Designing a minibinder against an archaeal cupin

A surface built mostly of loops poses an awkward chemical problem when its oily side chains lie among charged groups and exposed backbone. A binder has to cover the nonpolar parts while leaving the polar ones with either water or a hydrogen-bonding partner. The site considered here is of this kind, and belongs to a Cupin type-2 domain-containing protein from Archaea.

Target sequence: MSRIEVVRGSELGVGDSTQGIIRRKAFDSETAIVSLSQVAPGIVSGWHHHGTRQLYGFIVSGRLQLEYFLSKQEIADLNVGDFFYIPAELVHRDLNPNKDRELVVVNILVGSGPAVINVDSPSGKIR

Starting minibinder, 87 residues: SEEEEIYEELREVIREEFGEELSPEEQEELAEILMRHLRRGNYSEKAMAEVRERFPGKPEDFYKELVFYYSGFRALVEQARRRAARR

This is the structural model for those sequences.
Amino acid sequence: MSRIEVVRGSELGVGDSTQGIIRRKAFDSETAIVSLSQVAPGIVSGWHHHGTRQLYGFIVSGRLQLEYFLSKQEIADLNVGDFFYIPAELVHRDLNPNKDRELVVVNILVGSGPAVINVDSPSGKIR
Amino acid sequence: SEEEEIYEELREVIREEFGEELSPEEQEELAEILMRHLRRGNYSEKAMAEVRERFPGKPEDFYKELVFYYSGFRALVEQARRRAARR
Repeated sequence: MSRIEVVRGSELGVGDSTQGIIRRKAFDSETAIVSLSQVAPGIVSGWHHHGTRQLYGFIVSGRLQLEYFLSKQEIADLNVGDFFYIPAELVHRDLNPNKDRELVVVNILVGSGPAVINVDSPSGKIR
Repeated sequence: SEEEEIYEELREVIREEFGEELSPEEQEELAEILMRHLRRGNYSEKAMAEVRERFPGKPEDFYKELVFYYSGFRALVEQARRRAARR
């Protein structure tokens, strides 16, 4: 019989890394990864996407700027208490604009495949 | 519709970003391939399999750049469909 499974914040597993982001996992199942991201003050992360996984996020503390491109540069600016959604295969990077406060984000990655795919650039049109 | 406007923008991006590498006929064929996969909701791997089959022998940067644009347009189409479904 299955019980309610609890993972303590001090017992999180190692998650896949991106330059500038420390990730730790609470759950890793066939259908979802639940993880915590930490970004130090002033840090700009490497570019990445989540393969075919869809990402639902929540800002626990700090401020997050997500930089991504469609036809042109886009920035989503997020504060404590905000929820957000990153579609599958969308290349983005995380910016913590606060100079003295850590960014902490809960992520739920839905689907299967790699949790993160790091890339050298968003392939082409960054200016 | 919002979705049809997205497909029109895709054609323009192909012309603007790949017009020096592809003939007008090739640009149209590429657009039709990508739009067909976008309409079906396919992820980039499946779309690019058909692109590589039809346009073999391009530099890898050609395909990487297409994946970048395709992924962005796929996100736009998904968002447009979510908005339409709420109405």

All structures and all effects on binding come from computation, not from measurement. Each mutant is made from, and compared with, the working design, meaning the best one so far. Replacements are always in the binder.

Problem: The binder's loop residues Leu22 and Asn42 make no lasting contact with the target. What does p.Leu22Val + p.Asn42Ser do?

Solution: The pair is predicted to be advantageous and enters the working design. Neither new residue engages the target, but binder Asp61 gains contacts with target Pro122 and Ser123, and binder Glu65 with target Ile126, while some contacts with target Ala88 and Glu89 lapse. The binder may be settling differently, though neither replacement can be credited alone.

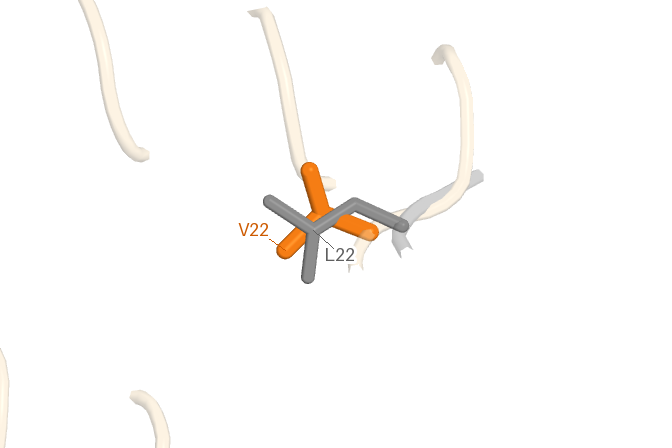
The p.Leu22Val site, with the old binder laid onto the new pose, the old side chain gray, the new one orange, and no target residue (blue in other close-ups) near enough to draw. Each close-up shows one of several predicted models, with close polar atoms joined by dashes; the discussion ignores those that don't recur across predictions.

Problem: Binder Ser71, in helix 4, rests against target Leu90 and hydrogen-bonds to the backbone of target Val91. How does p.Ser71Asn fare?

Solution: It is predicted to be severely damaging, so serine stays. The mutant cannot be placed reliably on the target, leaving no new contacts to interpret. Plausibly, a position so close to the target's backbone lacks room for the larger amide.

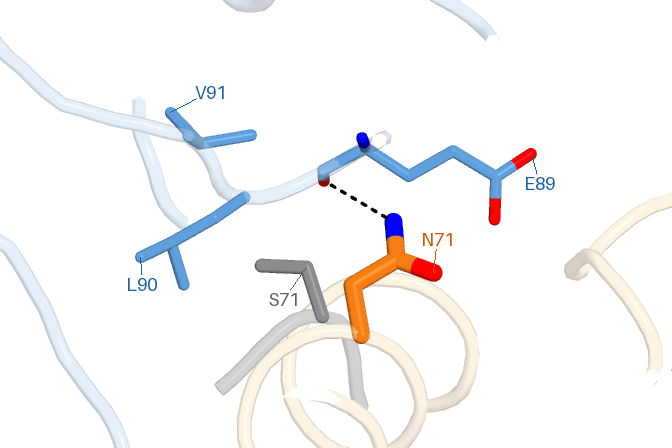
The p.Ser71Asn site with target Glu89, Leu90 and Val91.

Problem: Binder Glu9, in helix 1, touches and hydrogen-bonds to the target's own Ser71. What follows from p.Glu9Tyr?

Solution: Predicted binding is weaker, and glutamate is kept. Tyrosine preserves both interactions, but binder Val13 leaves target Ser71, and binder Asp61 loses contacts with target Pro122 and Ser123. Accommodating the ring may shift the rest of the binder.

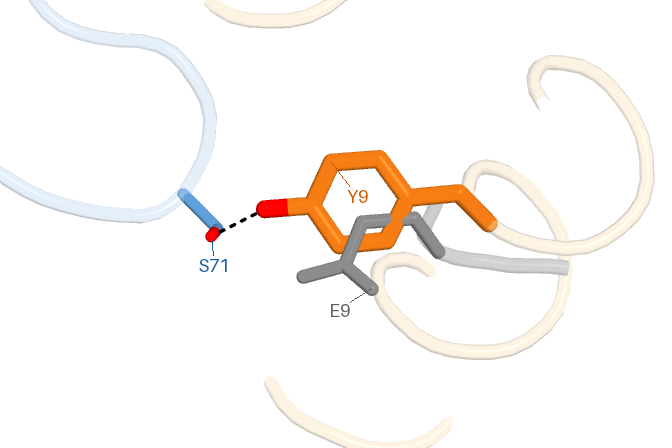
The p.Glu9Tyr site with target Ser71.

Problem: Binder Phe68, in helix 4, nestles among target Trp47, Phe69, Val91, Val119, Pro122 and Ile126. What happens when p.Phe68Tyr adds a hydroxyl?

Solution: The replacement is predicted to be tolerated, without benefit, and is not adopted. Tyrosine still meets target Phe69, Val91 and Pro122, and hydrogen-bonds to the backbone of target Asp120. That bond may merely offset the reduced nonpolar packing.

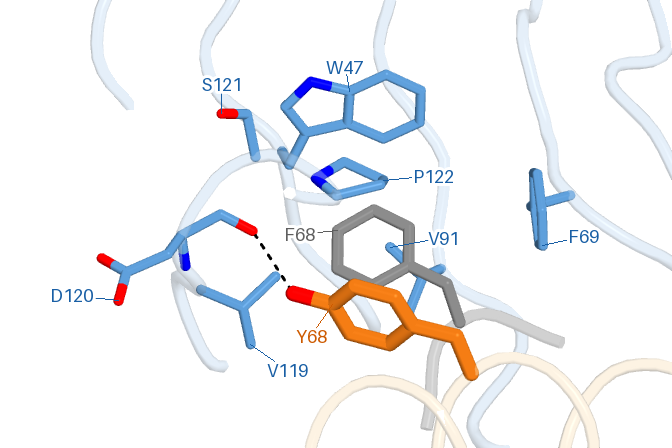
The p.Phe68Tyr site with target Trp47, Phe69, Val91, Asp120 and Pro122.

Problem: Binder Tyr69, also in helix 4, lies against target Phe69 and Leu70. What is the effect of p.Tyr69Gln?

Solution: This mutant is predicted to bind more weakly and is set aside. Glutamine only grazes target Leu70. A flexible polar side chain probably cannot cover these oily residues as a broad ring does.

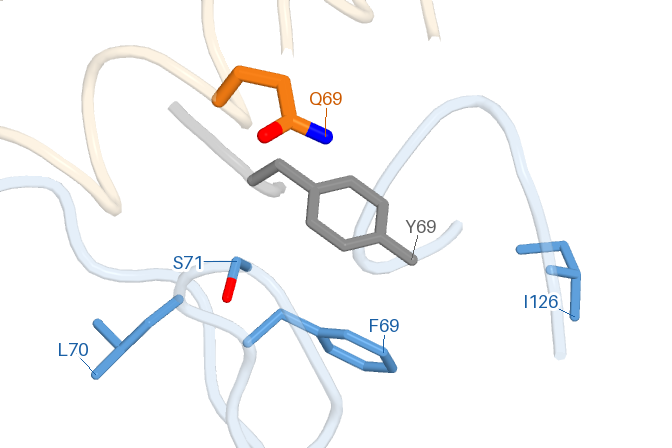
The p.Tyr69Gln site with target Phe69, Leu70, Ser71 and Ile126.

Problem: Binder Glu78, in helix 4, hydrogen-bonds to Gln54 and Tyr85 on the target's strands. How does p.Glu78Trp compare?

Solution: It is predicted to be harmful, so glutamate remains. Tryptophan makes only glancing contact with those partners. The likely cost is the loss of the carboxylate, which accepts hydrogen bonds in a way that an indole ring cannot.

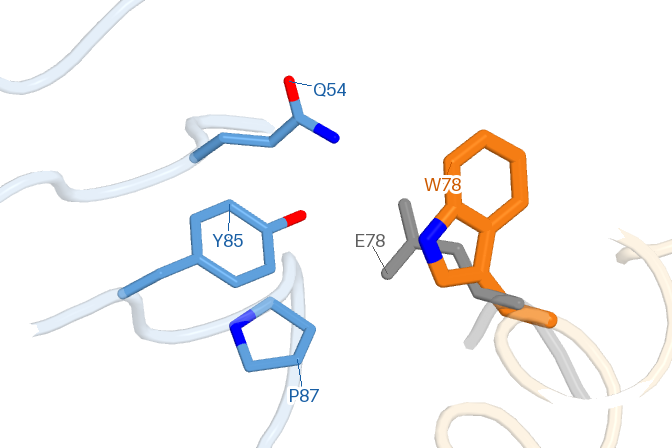
The p.Glu78Trp site with target Gln54, Tyr85 and Pro87.

Problem: In helix 4, binder Val67 brushes target Val91, and binder Arg82 brushes target Tyr85. What comes of p.Val67Gly + p.Arg82Phe?

Solution: Predicted binding is weaker, and the pair is dropped. Neither new residue holds a contact with the target. Glycine may destabilize the helix, and phenylalanine may leave an oily ring exposed, but their effects cannot be separated.

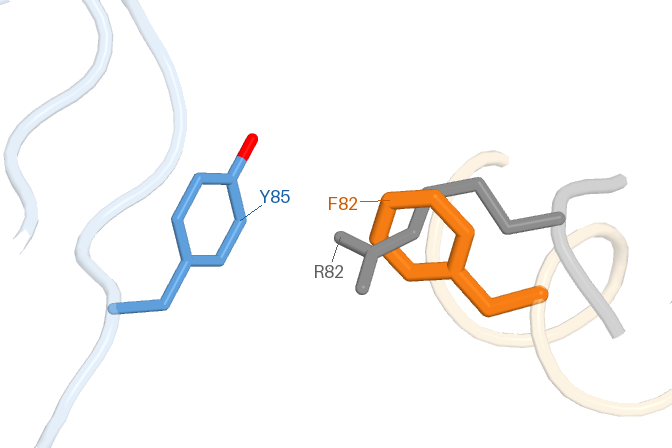
The p.Arg82Phe site with target Tyr85.

Problem: Binder Asp61, in helix 4, touches target Pro122 and hydrogen-bonds to target Ser123, while binder Phe68 occupies its nonpolar patch. What does p.Asp61Asn + p.Phe68Trp do?

Solution: The combination is predicted to be damaging and is not kept. Asparagine disengages, and tryptophan retains target Trp47, Phe69, Val91 and Pro122 but misses Val119 and Ile126. Lost hydrogen bonds, an ill-fitting ring or both could be responsible.

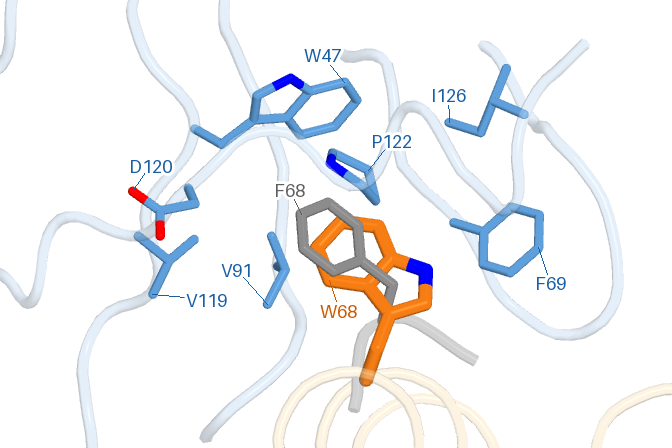
The p.Phe68Trp site with target Trp47, Phe69, Val91, Val119, Pro122 and Ile126.

Problem: Binder Glu65, in helix 4, lies along target Pro122, Lys125 and Ile126, forming a salt bridge with the lysine. How does p.Glu65Trp fare?

Solution: The mutant is predicted to bind more tightly and becomes the working design. Tryptophan gives up the salt bridge and presses against target Phe69, Pro122 and Ile126. Burying this nonpolar surface is probably worth more than a charge pair that must compete with water.

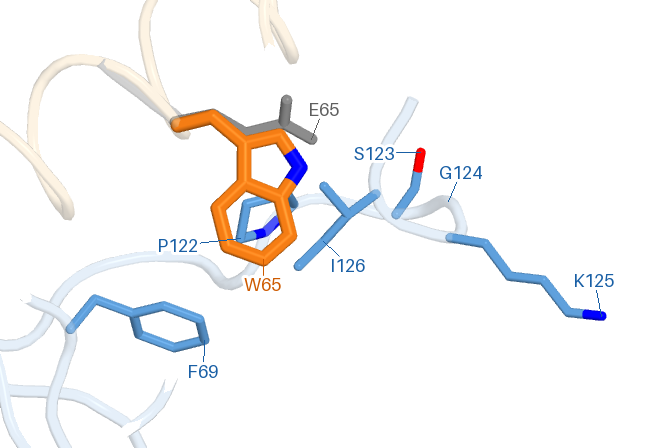
The p.Glu65Trp site with target Phe69, Pro122, Lys125 and Ile126.

Problem: Binder Glu9 still touches and hydrogen-bonds to target Ser71. What is the result of p.Glu9Asn?

Solution: It is predicted to be harmless but no improvement, so the working design stands. Asparagine has no stable contact with the target. The glutamate's bond therefore seems dispensable, which fits the idea that tyrosine's difficulty here is its bulk.

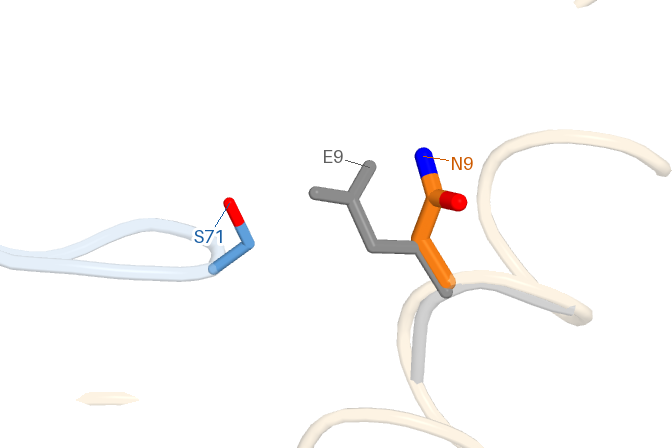
The p.Glu9Asn site with target Ser71.

Problem: Binder Tyr43, in a loop, leans on target Thr52 and Glu89. What happens with p.Tyr43Ser?

Solution: Predicted binding is stronger, and serine is carried forward. It only skims target Glu89, and binder Ser44 loses its hydrogen bonds to that residue. Meanwhile binder Glu21, Tyr69 and Arg74 gain packing against target Arg127, Ser71 and Glu89, respectively. Local contacts do not explain the gain, but removing the ring may let the helices seat better.

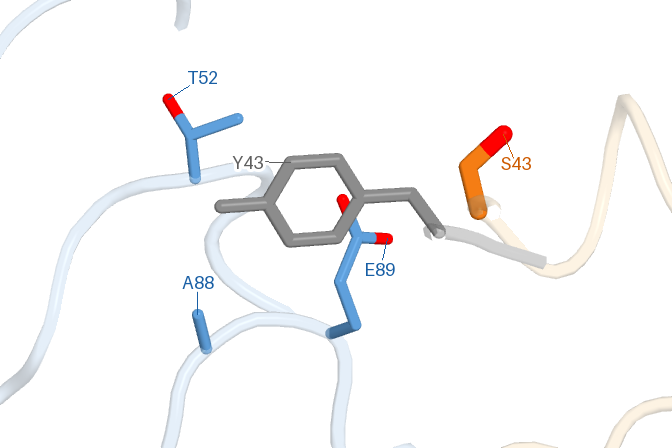
The p.Tyr43Ser site with target Thr52, Ala88 and Glu89.

Problem: Binder Val67 hardly reaches target Val91. What does p.Val67Tyr change?

Solution: Predicted binding is about the same, and valine stays. Tyrosine hydrogen-bonds to target His49 and lies against it, as well as target Val91 and Val119. The added contacts bring no evident reward, perhaps because stripping water from polar groups has its own cost.

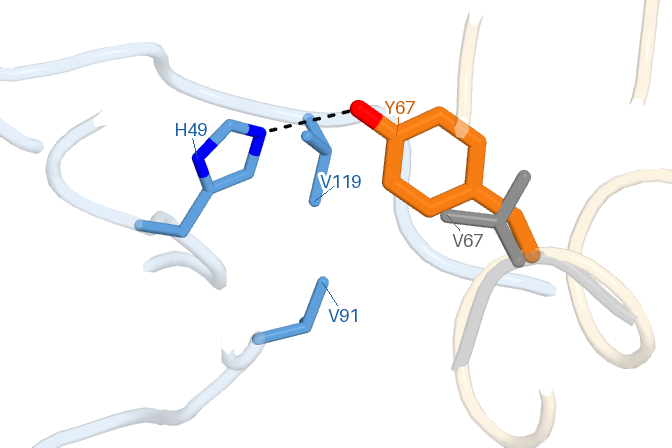
The p.Val67Tyr site with target His49, Val91 and Val119.

Problem: Binder Phe73, in helix 4, rests on target Ser71. How does p.Phe73Leu compare?

Solution: Leucine is predicted to be tolerated, with no gain, and is not adopted. It makes no persistent target contact, which suggests that the ring's touch on a small polar residue contributes little.

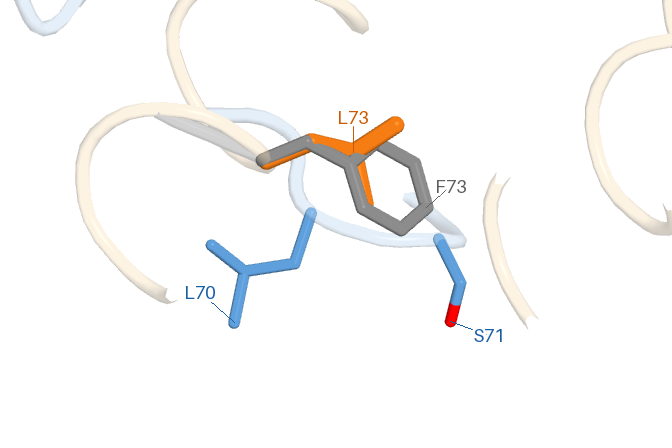
The p.Phe73Leu site with target Leu70 and Ser71.

Problem: Binder Glu20, in helix 1, forms a salt bridge with target Arg127. What follows from p.Glu20Phe?

Solution: The replacement is predicted to be neutral, leaving the working design as it is. Phenylalanine lies against the same arginine. Either packing substitutes for the charge pair, or neither interaction matters much.

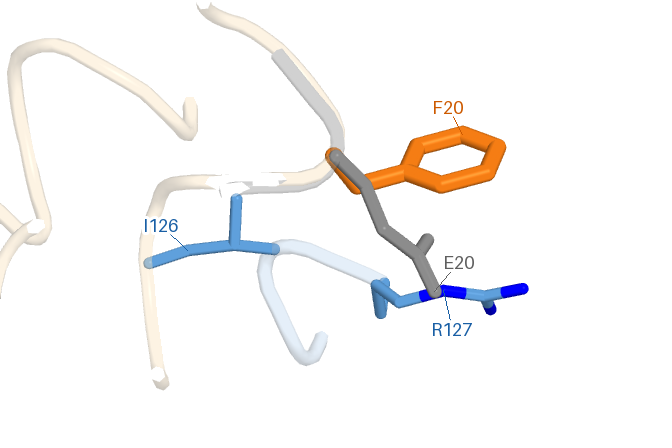
The p.Glu20Phe site with target Ile126 and Arg127.

Problem: Binder Trp65 covers target Phe69, Pro122 and Ile126 and hydrogen-bonds to the backbone of target Gly124, while binder Tyr69 meets target Phe69 and Ser71. What does p.Trp65Leu + p.Tyr69Phe do?

Solution: The pair is predicted to be harmful and is discarded. Leucine touches target Pro122, Lys125 and Ile126 but loses target Phe69 and the backbone bond. The new phenylalanine keeps the tyrosine's partners and adds target Leu70. Leucine is thus the likelier cause, though this mutant does not isolate it.

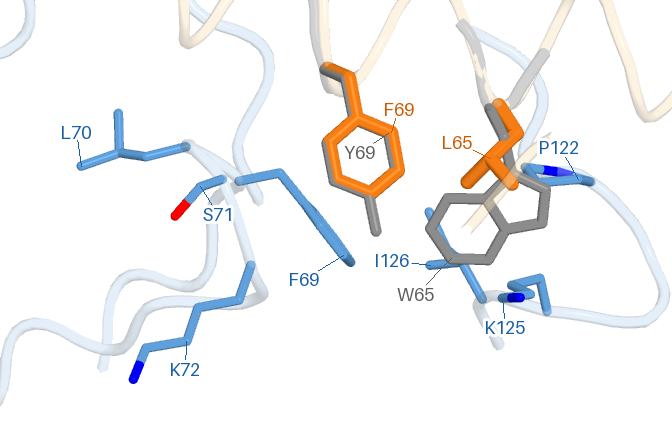
The p.Trp65Leu + p.Tyr69Phe sites with target Phe69, Leu70, Ser71, Pro122, Lys125 and Ile126.

Problem: With binder Tyr69 still against target Phe69 and Ser71, what is the effect of p.Tyr69Ser?

Solution: This mutant is predicted to bind more weakly, so tyrosine is retained. Serine manages only a faint contact with target Leu70. As with glutamine, the probable cost is losing the ring's cover over target Phe69.

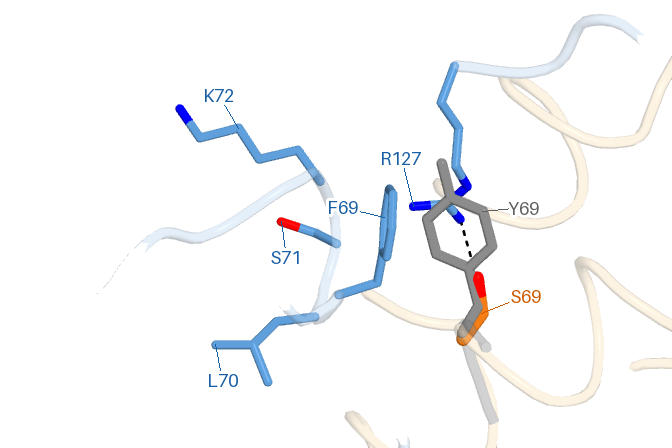
The p.Tyr69Ser site with target Phe69, Leu70, Ser71, Lys72 and Arg127.

Problem: Binder Glu20 remains paired with target Arg127. What happens when p.Glu20Gly removes the side chain?

Solution: Predicted binding is essentially unchanged, and glycine is not taken up. It has no regular contact with the target. The salt bridge apparently adds little, perhaps because the arginine ends the target chain and is likely to be mobile.

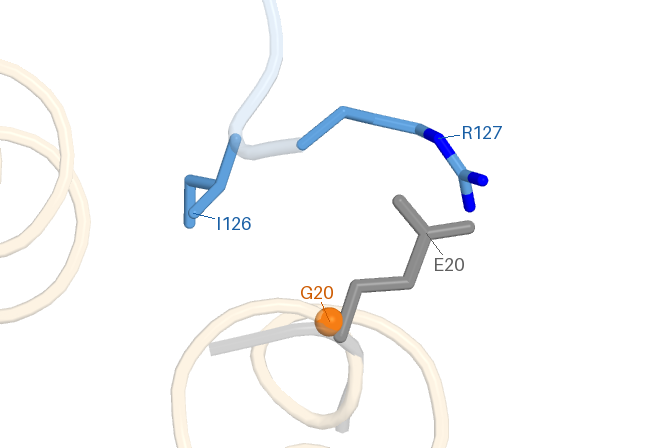
The p.Glu20Gly site with target Ile126 and Arg127.

Problem: Binder Leu10, in helix 1, has no lasting target contact, whereas binder Glu20 has its salt bridge. How does p.Leu10Met + p.Glu20Gly fare?

Solution: Together they are predicted to be harmless but no help, and neither is kept. Methionine does not engage the target, and glycine scarcely meets target Arg127. Since glycine alone is neutral, exchanging leucine for a similarly nonpolar residue appears neutral too.

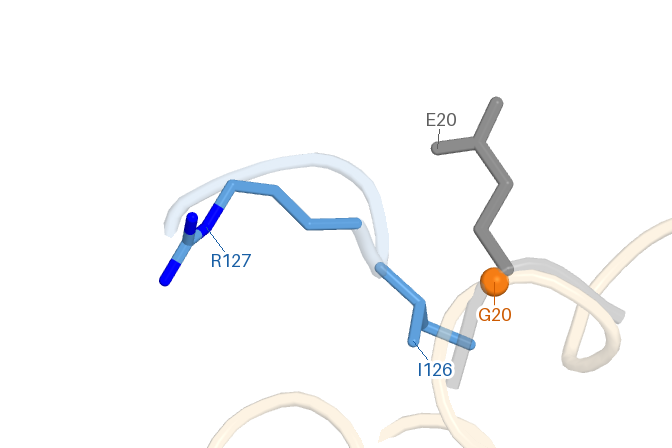
The p.Glu20Gly site in the double mutant, with target Ile126 and Arg127.

Problem: Binder Glu21, in helix 1, touches target Arg127 and hydrogen-bonds to its backbone, while binder Trp65 contacts target Phe69, Pro122, Gly124 and Ile126. What comes of p.Glu21Asp + p.Trp65Leu?

Solution: Predicted binding is weaker, and the working design is unchanged. The shorter aspartate loses hold of the target, and leucine again meets target Pro122, Lys125 and Ile126 while missing Phe69 and Gly124. Losing tryptophan may explain both mutants that carry this leucine, but aspartate could contribute here.

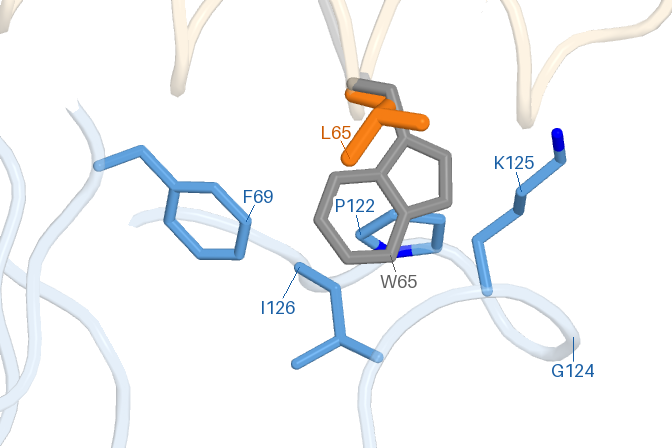
The p.Trp65Leu site with target Phe69, Pro122, Gly124, Lys125 and Ile126.

The best design overall carries p.Leu22Val + p.Asn42Ser + p.Tyr43Ser + p.Glu65Trp. It is predicted to bind far more tightly than the starting design, and its interface is modelled with confidence.

Final sequence: SEEEEIYEELREVIREEFGEEVSPEEQEELAEILMRHLRRGSSSEKAMAEVRERFPGKPEDFYKWLVFYYSGFRALVEQARRRAARR

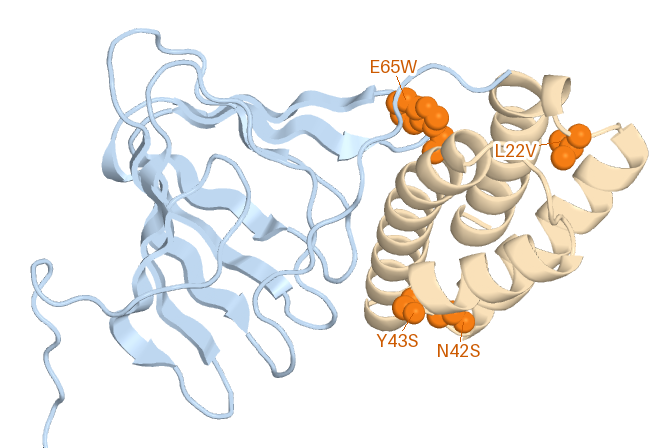
The whole final complex, with the target pale blue, the binder pale orange and the side chains that differ from the start as orange spheres.

The predictions favor a binder whose helix 4 lays aromatic rings over the nonpolar surface around target Phe69 and Pro122. In the binder, that means tryptophan at 65, phenylalanine or tyrosine at 68, and a ring such as tyrosine at 69. Around this core they favor a small serine at binder position 71, against the backbone of target Val91, and glutamate at 78, facing target Gln54 and Tyr85. Serine is preferred to tyrosine at binder position 43. Binder Asp61, which bonds to the target's loop at Ser123, and the binder's Val22 and Ser42 also seem worth keeping, though that evidence comes only from paired replacements.

The predictions leave latitude at binder positions 20 and 73, and give no reward for the extra contacts of tyrosine at 67. In the binder, they argue against tyrosine at 9, tryptophan at 78, glutamine or serine at 69, probably leucine at 65, and above all asparagine at 71.